The target, small ribosomal subunit protein uS17c from Fungi incertae sedis (possibly a single domain of it), offers a site where nonpolar side chains lie among lysines, an arginine and a glutamate, mostly on strands. A binder must cover the oily groups without stranding a charge or pressing like charges together. The binder here is a nanobody of 121 residues. All structures and binding effects below are inferred by computation, and none is observed in an experiment.

Target sequence: MRQNLVGMVVSTAMQKTVKVKVPRLKVHKLTQKEMLSHKNYLAHDESGSCILGDIVRIQACRPLSKKKHFSVAEVMKKARTYTDPETGKILQ

Starting nanobody: DVQLQESGGGSVQAGGSLTLSCTASGLLIRYYDMGWYRQAPGKERELIATINIKGRTRYKDSVQGRFIITRDNTGDNTKSTVTLQMNRLKPEDTAVYYCNTRSLFTGKQTWGQGTRVTVSS

The predicted pose of the binder on its target:
């Protein structure tokens, strides 16, 4: 069964590869409290269109490298950007 | 962007009950934790109840056992409604109550405009 994860793009520095931070709820063994943590995954981005802050669904695929077992299946929410009114520059 | 719609505030006699409601709308809203804060005049805003994306609740000690937070998500992940049932209200519960969301991706919070609750003795 192919695994799907939802997370935020936190790096686009690698060609056709994004790093995606996926939130996880963990039960702390000593306190029995649920705690938020995150895990980073590398995912293939064939189009190269992902930007920092995009929320994406990544899906397990054949290993593309030792550490790349996921690909971007869907951009669920695009990162909010602004245009600086003085320069016209797009900011994040 | 998350939009919040709050309702349910008002005035009640001590010992009474009120129900606050907050509907959060936005893409992927089921990935946001939600909760209620309150602020009495001249005091700092304080967290009173939270409910996470899995439905787990936490309460401030002073409201534990009297307040019940619940959450209902739509199937399309675009709306989440949180309800705060406030029972056995005391004059000390008088405050403006704020709905809050927190993104699990960024940690960014969004606040409601607040709803006034007045408990008279």
């Amino acid at each position: 069964m192919r695994q799907n994860l939802v997370g935020m793009v936190v790096s686009t520095a690698m060609q056709k590869t994004v790093k995606v931070k996926v939130p996880r709820l963990k039960v702390h063994k000593l306190t029995q409290k649920e705690m938020l943590s995150h895990k980073n995954y590398l995912a293939h981005d064939e189009s190269g269109s992902c930007i920092l802050g995009d929320i994406v669904r990544i899906q397990a695929c054949r290993p593309l490298s030792k550490k790349k077992h996921f690909s971007v299946a869907e951009v669920m929410k695009k990162a909010r950007t602004y245009t600086d009114p003085e320069t016209g520059k797009i900011l994040q | 962007d998350v939009q919040l719609q709050e309702s349910g505030g008002g005035s009640v006699q001590a010992g009474g009950s009120l129900t606050l409601s907050c509907t959060a709308s936005g893409l992927l809203i089921r990935y946001y934790d939600m909760g209620w804060y309150r602020q009495a005049p001249g005091k700092e805003r304080e967290l009173i109840a939270t409910i996470n994306i899995k439905g787990r609740t936490r309460y401030k000690d002073s409201v534990q056992g009297r307040f019940i937070i619940t959450r209902d998500n739509t199937g399309d992940n675009t709306k989440s409604t949180v309800t705060l049932q406030m029972n056995r209200l005391k004059p000390e519960d008088t405050a403006v109550y704020y709905c809050n969301t927190r993104s699990l991706f960024t940690g960014k919070q969004t606040w409601g405009q607040g709803t006034r609750v007045t408990v008279s003795s």

Numbering runs sequentially along each chain, not by an antibody scheme, and mutations are always the binder's. Its CDR1 loop meets target V6, I55, M76 and K77, while CDR2 faces target L25, K33 and E34. CDR3 lies over target V6, G7, M8, P23, L36, H38 and I55, and framework residue D1 forms a salt bridge with target R80. Each design is built on the running best, initially this nanobody, and compared with it.

Problem: K54 in CDR2 rests on target L25, and F105 in CDR3 covers target V6, G7, M8, P23 and I55. How does K54F+F105Y fare?

Solution: It is strongly disfavored by the calculation, which cannot place the binder with confidence. Position 54 loses its charge and the ring at 105 gains a hydroxyl, and either could be responsible.

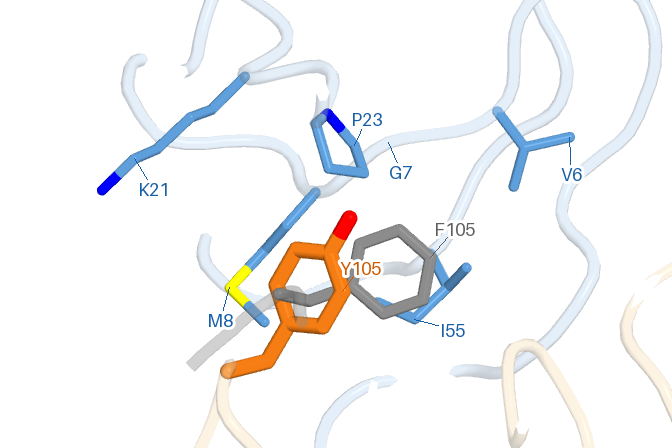
F105Y beside target V6, M8, P23 and I55, with the old side chain gray, the new one orange and target residues blue. The close-ups each come from a single predicted structure, whose polar contacts are dashed; the text goes by what most predictions agree on, which may be fewer bonds.

Problem: Y31 in CDR1 touches target V6. L104 in CDR3 lies against target P23 and L36, its backbone hydrogen-bonded to target H38. What does Y31F+L104Y do?

Solution: The design underperforms badly in silico, with no reliable binding geometry. Tyrosine may be too bulky for the leucine's place, or the hydroxyl at 31 may matter.

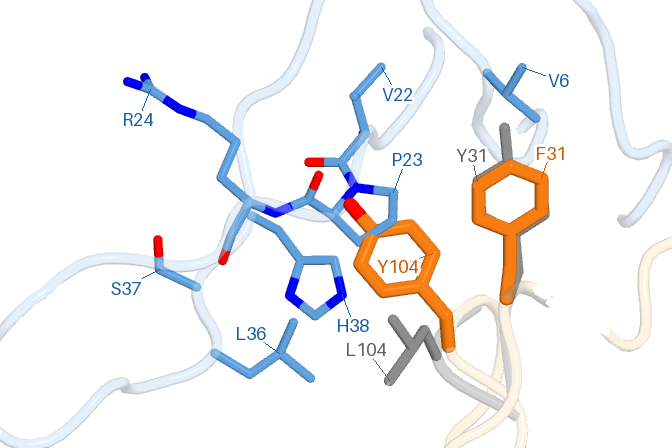
L104Y and Y31F, laid onto the earlier design's pose, near target V6, P23, L36 and H38.

Problem: K54 contacts target L25, while R58 in CDR2 sits near a like charge, target K33. What comes of K54L+R58E?

Solution: The calculation disfavors it heavily and leaves the pose uncertain. Leucine against leucine and glutamate near lysine look reasonable on paper, so the contacts offer no explanation.

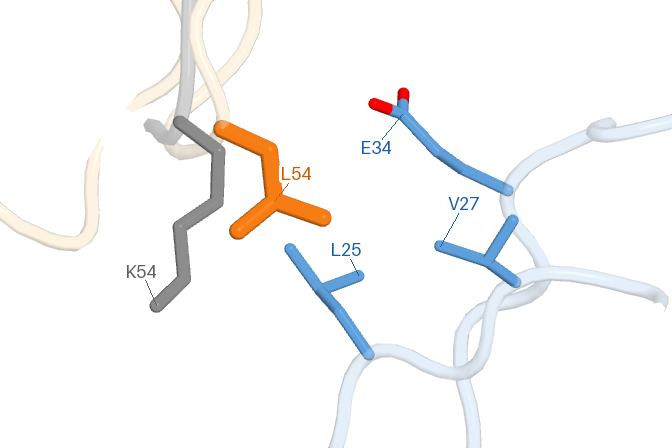
K54L with target L25, V27 and E34.

Problem: The ring of F105 spans the nonpolar patch around target G7. What happens with F105L alone?

Solution: It underperforms by a wide margin in silico, and no trustworthy complex emerges. Leucine is also hydrophobic, which suggests that the patch needs the breadth or flatness of the ring.

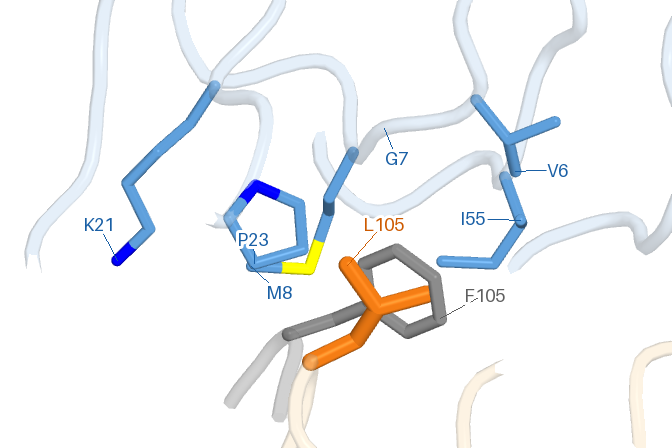
F105L among target V6, G7, M8, P23 and I55.

Problem: With K54 on target L25 and F105 on the nonpolar patch, how does K54R+F105Y compare?

Solution: This pair is sharply disfavored by the calculation and yields no dependable pose. Position 54 stays positive this time, which casts suspicion on the tyrosine without isolating it.

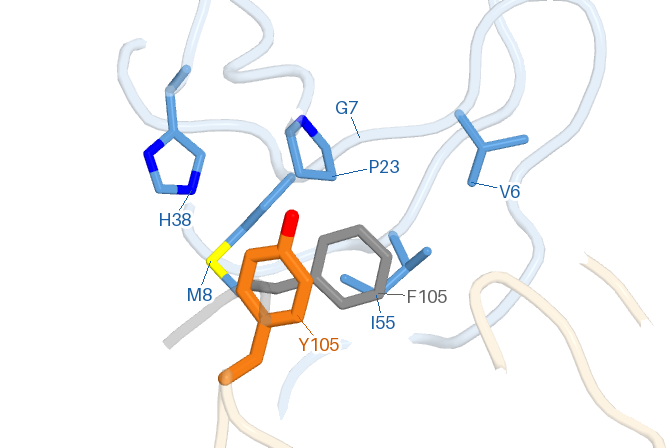
F105Y near target V6, M8, P23 and H38.

Problem: L28 in CDR1 leans on target I55 and M76, and K54 on target L25. What is the effect of L28V+K54R?

Solution: It outperforms the start by a large margin in silico and becomes the running best. V28 keeps both contacts and adds target K77, R54 still lies on target L25, and binder R58 no longer crowds target K33. The shorter valine may let CDR1 settle closer, though neither mutation can be credited alone.

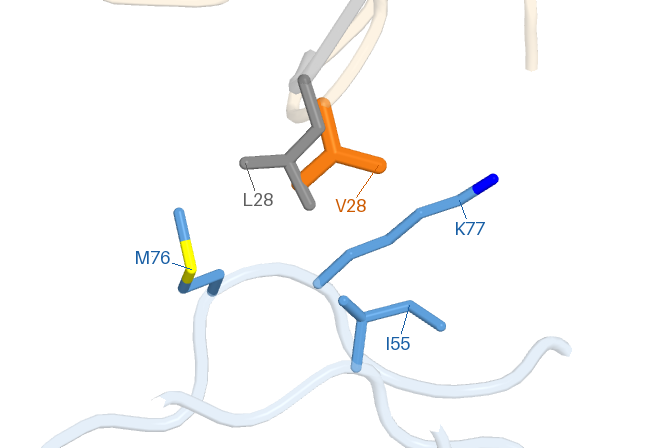
L28V with target I55, M76 and K77.

Problem: Y31 and F105 both touch target V6, with F105 also covering the rest of the patch. Where does Y31L+F105R lead?

Solution: The calculation disfavors it strongly and finds no convincing placement. A charge on nonpolar surface is probably costly, and losing the ring at 31 may add to that.

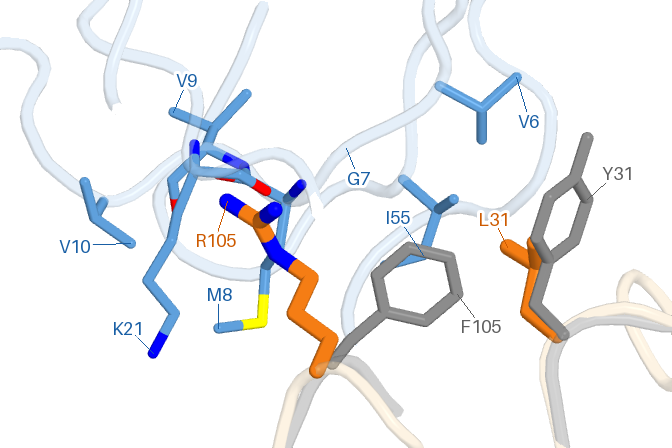
F105R and Y31L, laid onto the earlier design's pose, near target V6, M8, K21 and I55.

Problem: Y31 rests on target V6 and R54 on target L25. How does Y31F+R54H perform?

Solution: It underperforms severely in silico, its pose unresolved. Both designs containing Y31F fare badly, but each has a second mutation, and here histidine also gives up arginine's reach and dependable charge.

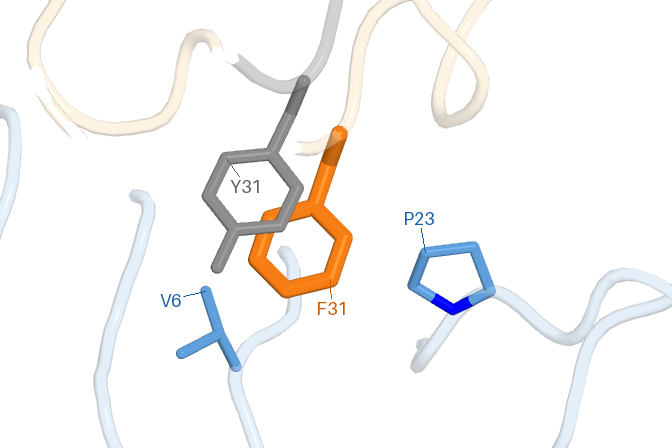
Y31F beside target V6 and P23.

Problem: R58 now only grazes target E34, while F105 remains on the patch. What follows from R58D+F105H?

Solution: The design is heavily disfavored by the calculation, with no credible docking. Histidine's smaller, polar ring may suit the patch poorly, and aspartate could repel target E34.

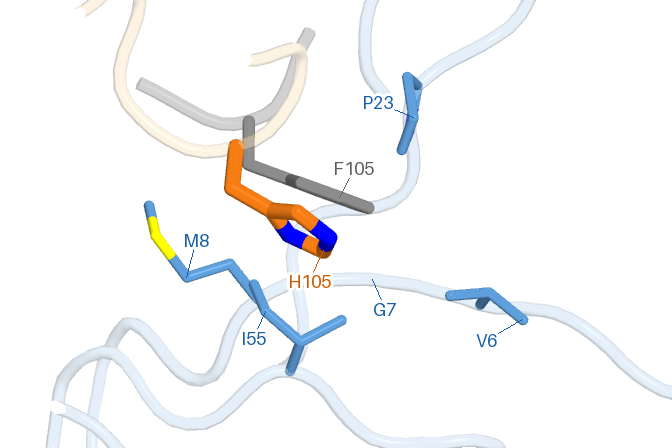
F105H, laid onto the earlier design's pose, with target V6, G7, M8, P23 and I55.

Problem: F105 sits between target V6, M8, P23 and I55. What does the larger ring of F105W do there?

Solution: In silico it greatly underperforms, and the binder's position becomes uncertain. Since the smaller leucine also fares badly, the patch seems to select for a particular shape.

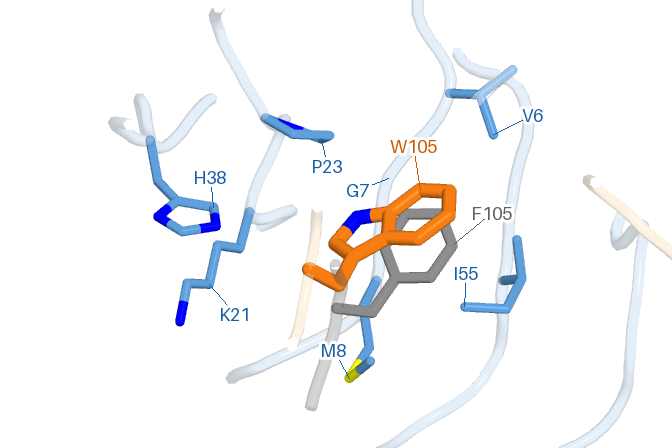
F105W among target V6, M8, K21, P23 and I55.

Problem: R56 in CDR2 lies along target E34, and F105 on the patch. How is R56N+F105Y judged?

Solution: It is strongly disfavored by the calculation, again without a reliable pose. Asparagine removes a positive charge beside the glutamate, but its effect cannot be separated from the tyrosine's.

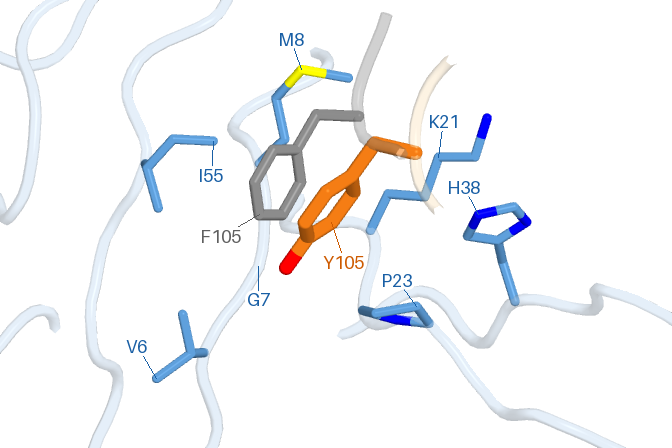
F105Y with target V6, M8, K21, P23 and H38.

Problem: L27 in CDR1 touches target K77, and K108 in CDR3 has no lasting target contact. What does L27E+K108E bring?

Solution: The calculation favors it, and both mutations join the running best. E27 keeps the contact with target K77, while E108 has no stable partner in this model. A more negative binder plausibly suits the basic stretch around target K77 and R80, though no new salt bridge appears here.

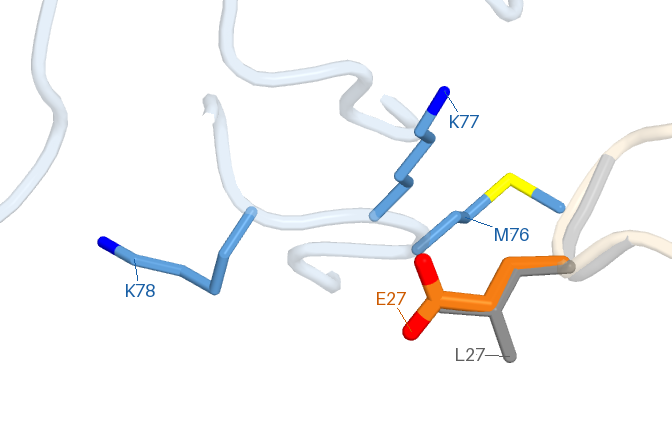
L27E near target M76, K77 and K78.

Problem: R58 brushes target K33 and E34, and F105 covers the patch. What is the verdict on R58Y+F105Y?

Solution: It underperforms markedly in silico and cannot be positioned with confidence. Given how little R58 touches, the tyrosine at 105 is the likelier cause.

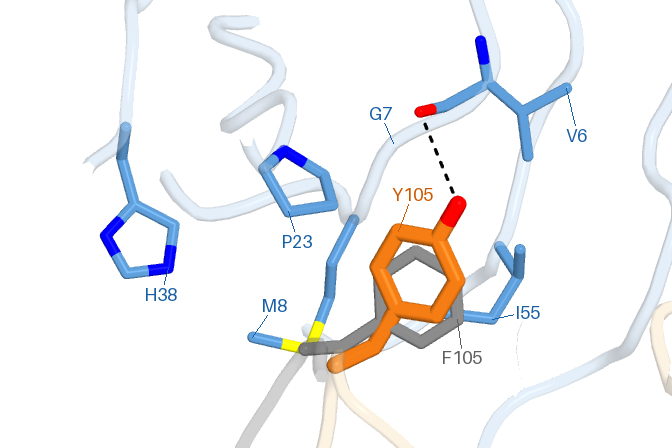
F105Y beside target G7, M8, P23 and I55.

Problem: F105 reaches from target M8 across to P23 and I55. How does F105V fare?

Solution: The calculation disfavors it by a wide margin and settles on no firm pose. Valine is probably too short to cover the surface that the ring spans.

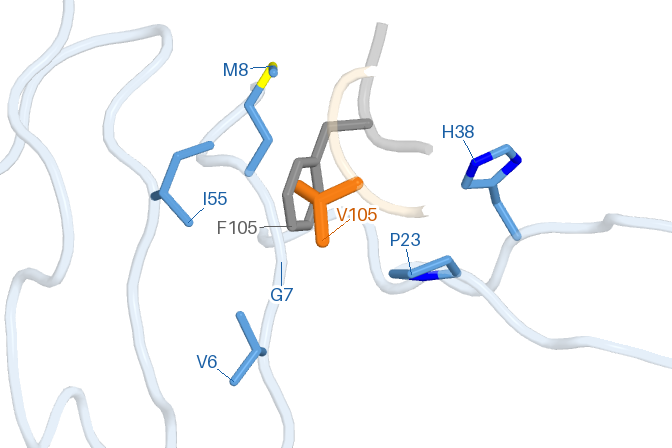
F105V with target V6, G7, M8, P23 and I55.

Problem: T106 in CDR3 rests against target M8. What happens with T106D?

Solution: It outperforms the running best in silico and takes its place. D106 still touches target M8, and the backbone of binder F105 gains a hydrogen bond to target K21. Aspartate may adjust the loop or draw that lysine closer.

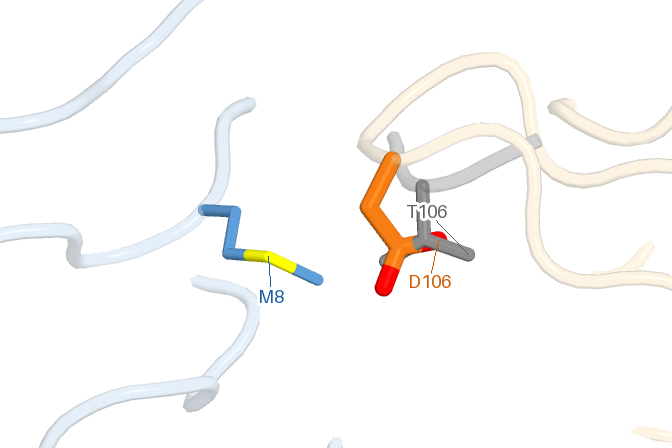
T106D beside target M8.

Problem: Y32 in CDR1 just reaches target K77, and N52 in CDR2 hydrogen-bonds to target E34. What results from Y32L+N52D?

Solution: The pair is strongly disfavored by the calculation. L32 makes no steady contact, and D52 puts a negative charge next to target E34. Binder R54 also loses a hydrogen bond that the running best makes to the backbone of target L25. Repulsion between the acids may be displacing CDR2.

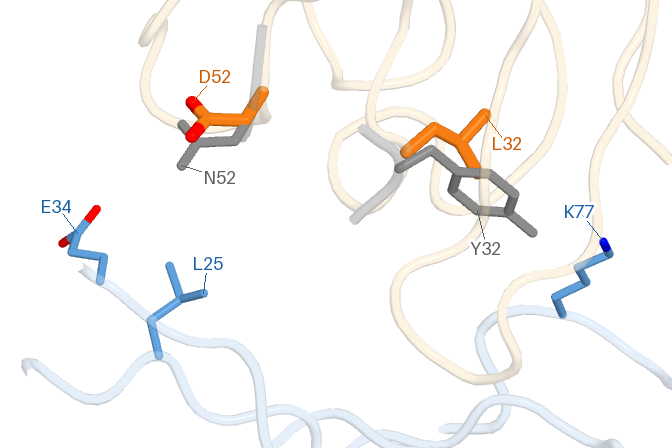
N52D and Y32L with target L25, E34 and K77.

Problem: F105 now covers the patch and makes backbone hydrogen bonds to target K21 and H38. What does F105Y do by itself?

Solution: It underperforms greatly in silico. Y105 touches the same nonpolar residues, but both hydrogen bonds vanish and binder L104 leaves target L36. The hydroxyl presumably shifts the loop, and this mutation could account for the poor showing of the earlier pairs that contain it.

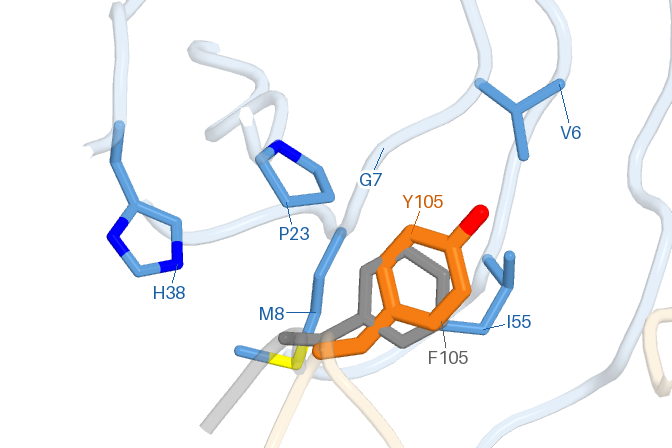
F105Y against target V6, M8, P23, H38 and I55.

Problem: N52 bonds to target E34, and its neighbor I53 lightly touches target L25. How does N52P+I53S compare?

Solution: The calculation disfavors it, though less severely than the other losing designs. Neither new residue holds a target contact, and binder R54 loses its bond to the target L25 backbone. The backbone of binder R56 gains a bond to target E34, apparently too little compensation. Proline, like aspartate, lacks asparagine's side-chain hydrogen-bond donor.

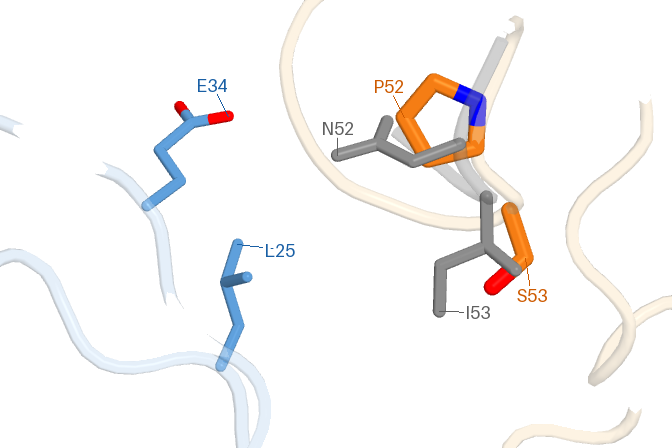
N52P and I53S near target L25 and E34.

Problem: Y31 contacts target V6, while R56 lies on target E34 and hydrogen-bonds to the backbone of target Q32. What comes of Y31E+R56Y?

Solution: In silico the design underperforms by a large margin. E31 only skims target P23, Y56 trades both partners for target V27, and binder V28 loses target K77. Giving up nonpolar cover in one loop and polar pairing in another may both contribute.

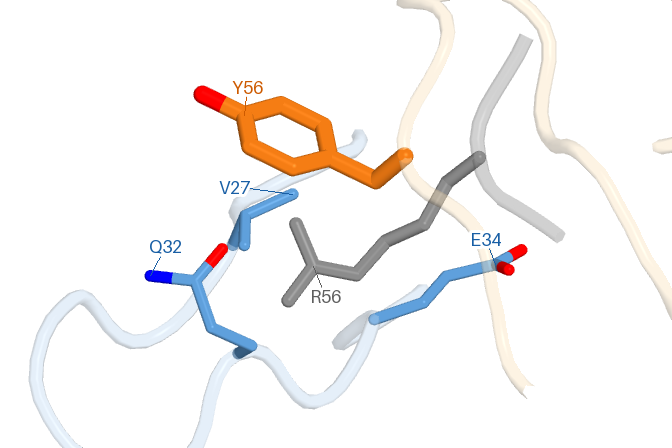
R56Y with target V27, Q32 and E34.

The best design overall carries L27E+L28V+K54R+T106D+K108E and far outperforms the start in silico. Its predicted interface is confident, and in this model E108 joins D1 in forming a salt bridge with target R80.

Final sequence: DVQLQESGGGSVQAGGSLTLSCTASGEVIRYYDMGWYRQAPGKERELIATINIRGRTRYKDSVQGRFIITRDNTGDNTKSTVTLQMNRLKPEDTAVYYCNTRSLFDGEQTWGQGTRVTVSS

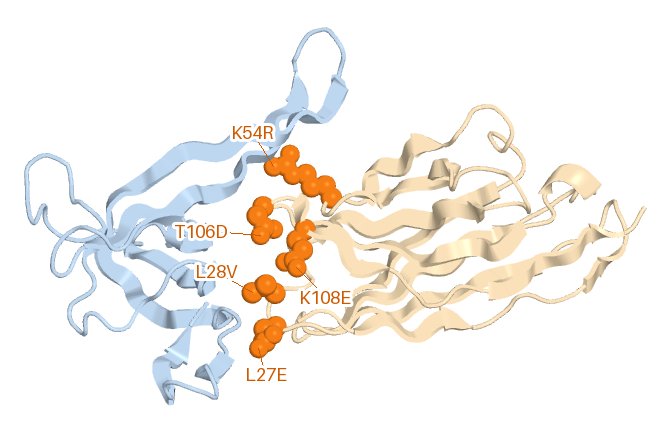
The whole final complex, with the target pale blue, the binder pale orange and side chains that differ from the start as orange spheres.

Against this target, the predictions favor phenylalanine at binder position 105 above all, covering target V6, G7, M8, P23 and I55 with its backbone bonded to target K21 and H38. Leucine, valine, tryptophan and tyrosine are each disfavored there as single mutations. Around it they favor aspartate at 106 and retaining L104 and Y31, although those two are only ever changed in pairs.

In CDR2, the predictions favor a hydrogen-bond donor at 52 facing target E34, and arginines at 54 and 56 that reach the target backbone. Toward target I55, M76, K77 and R80, they favor a compact nonpolar residue at 28 and acids at 27 and 108, with D1 kept, again on evidence from paired mutations. The changes they argue against are an acid beside target E34, a resized or more polar side chain at 105, and anything that pulls CDR3 from its backbone hydrogen bonds.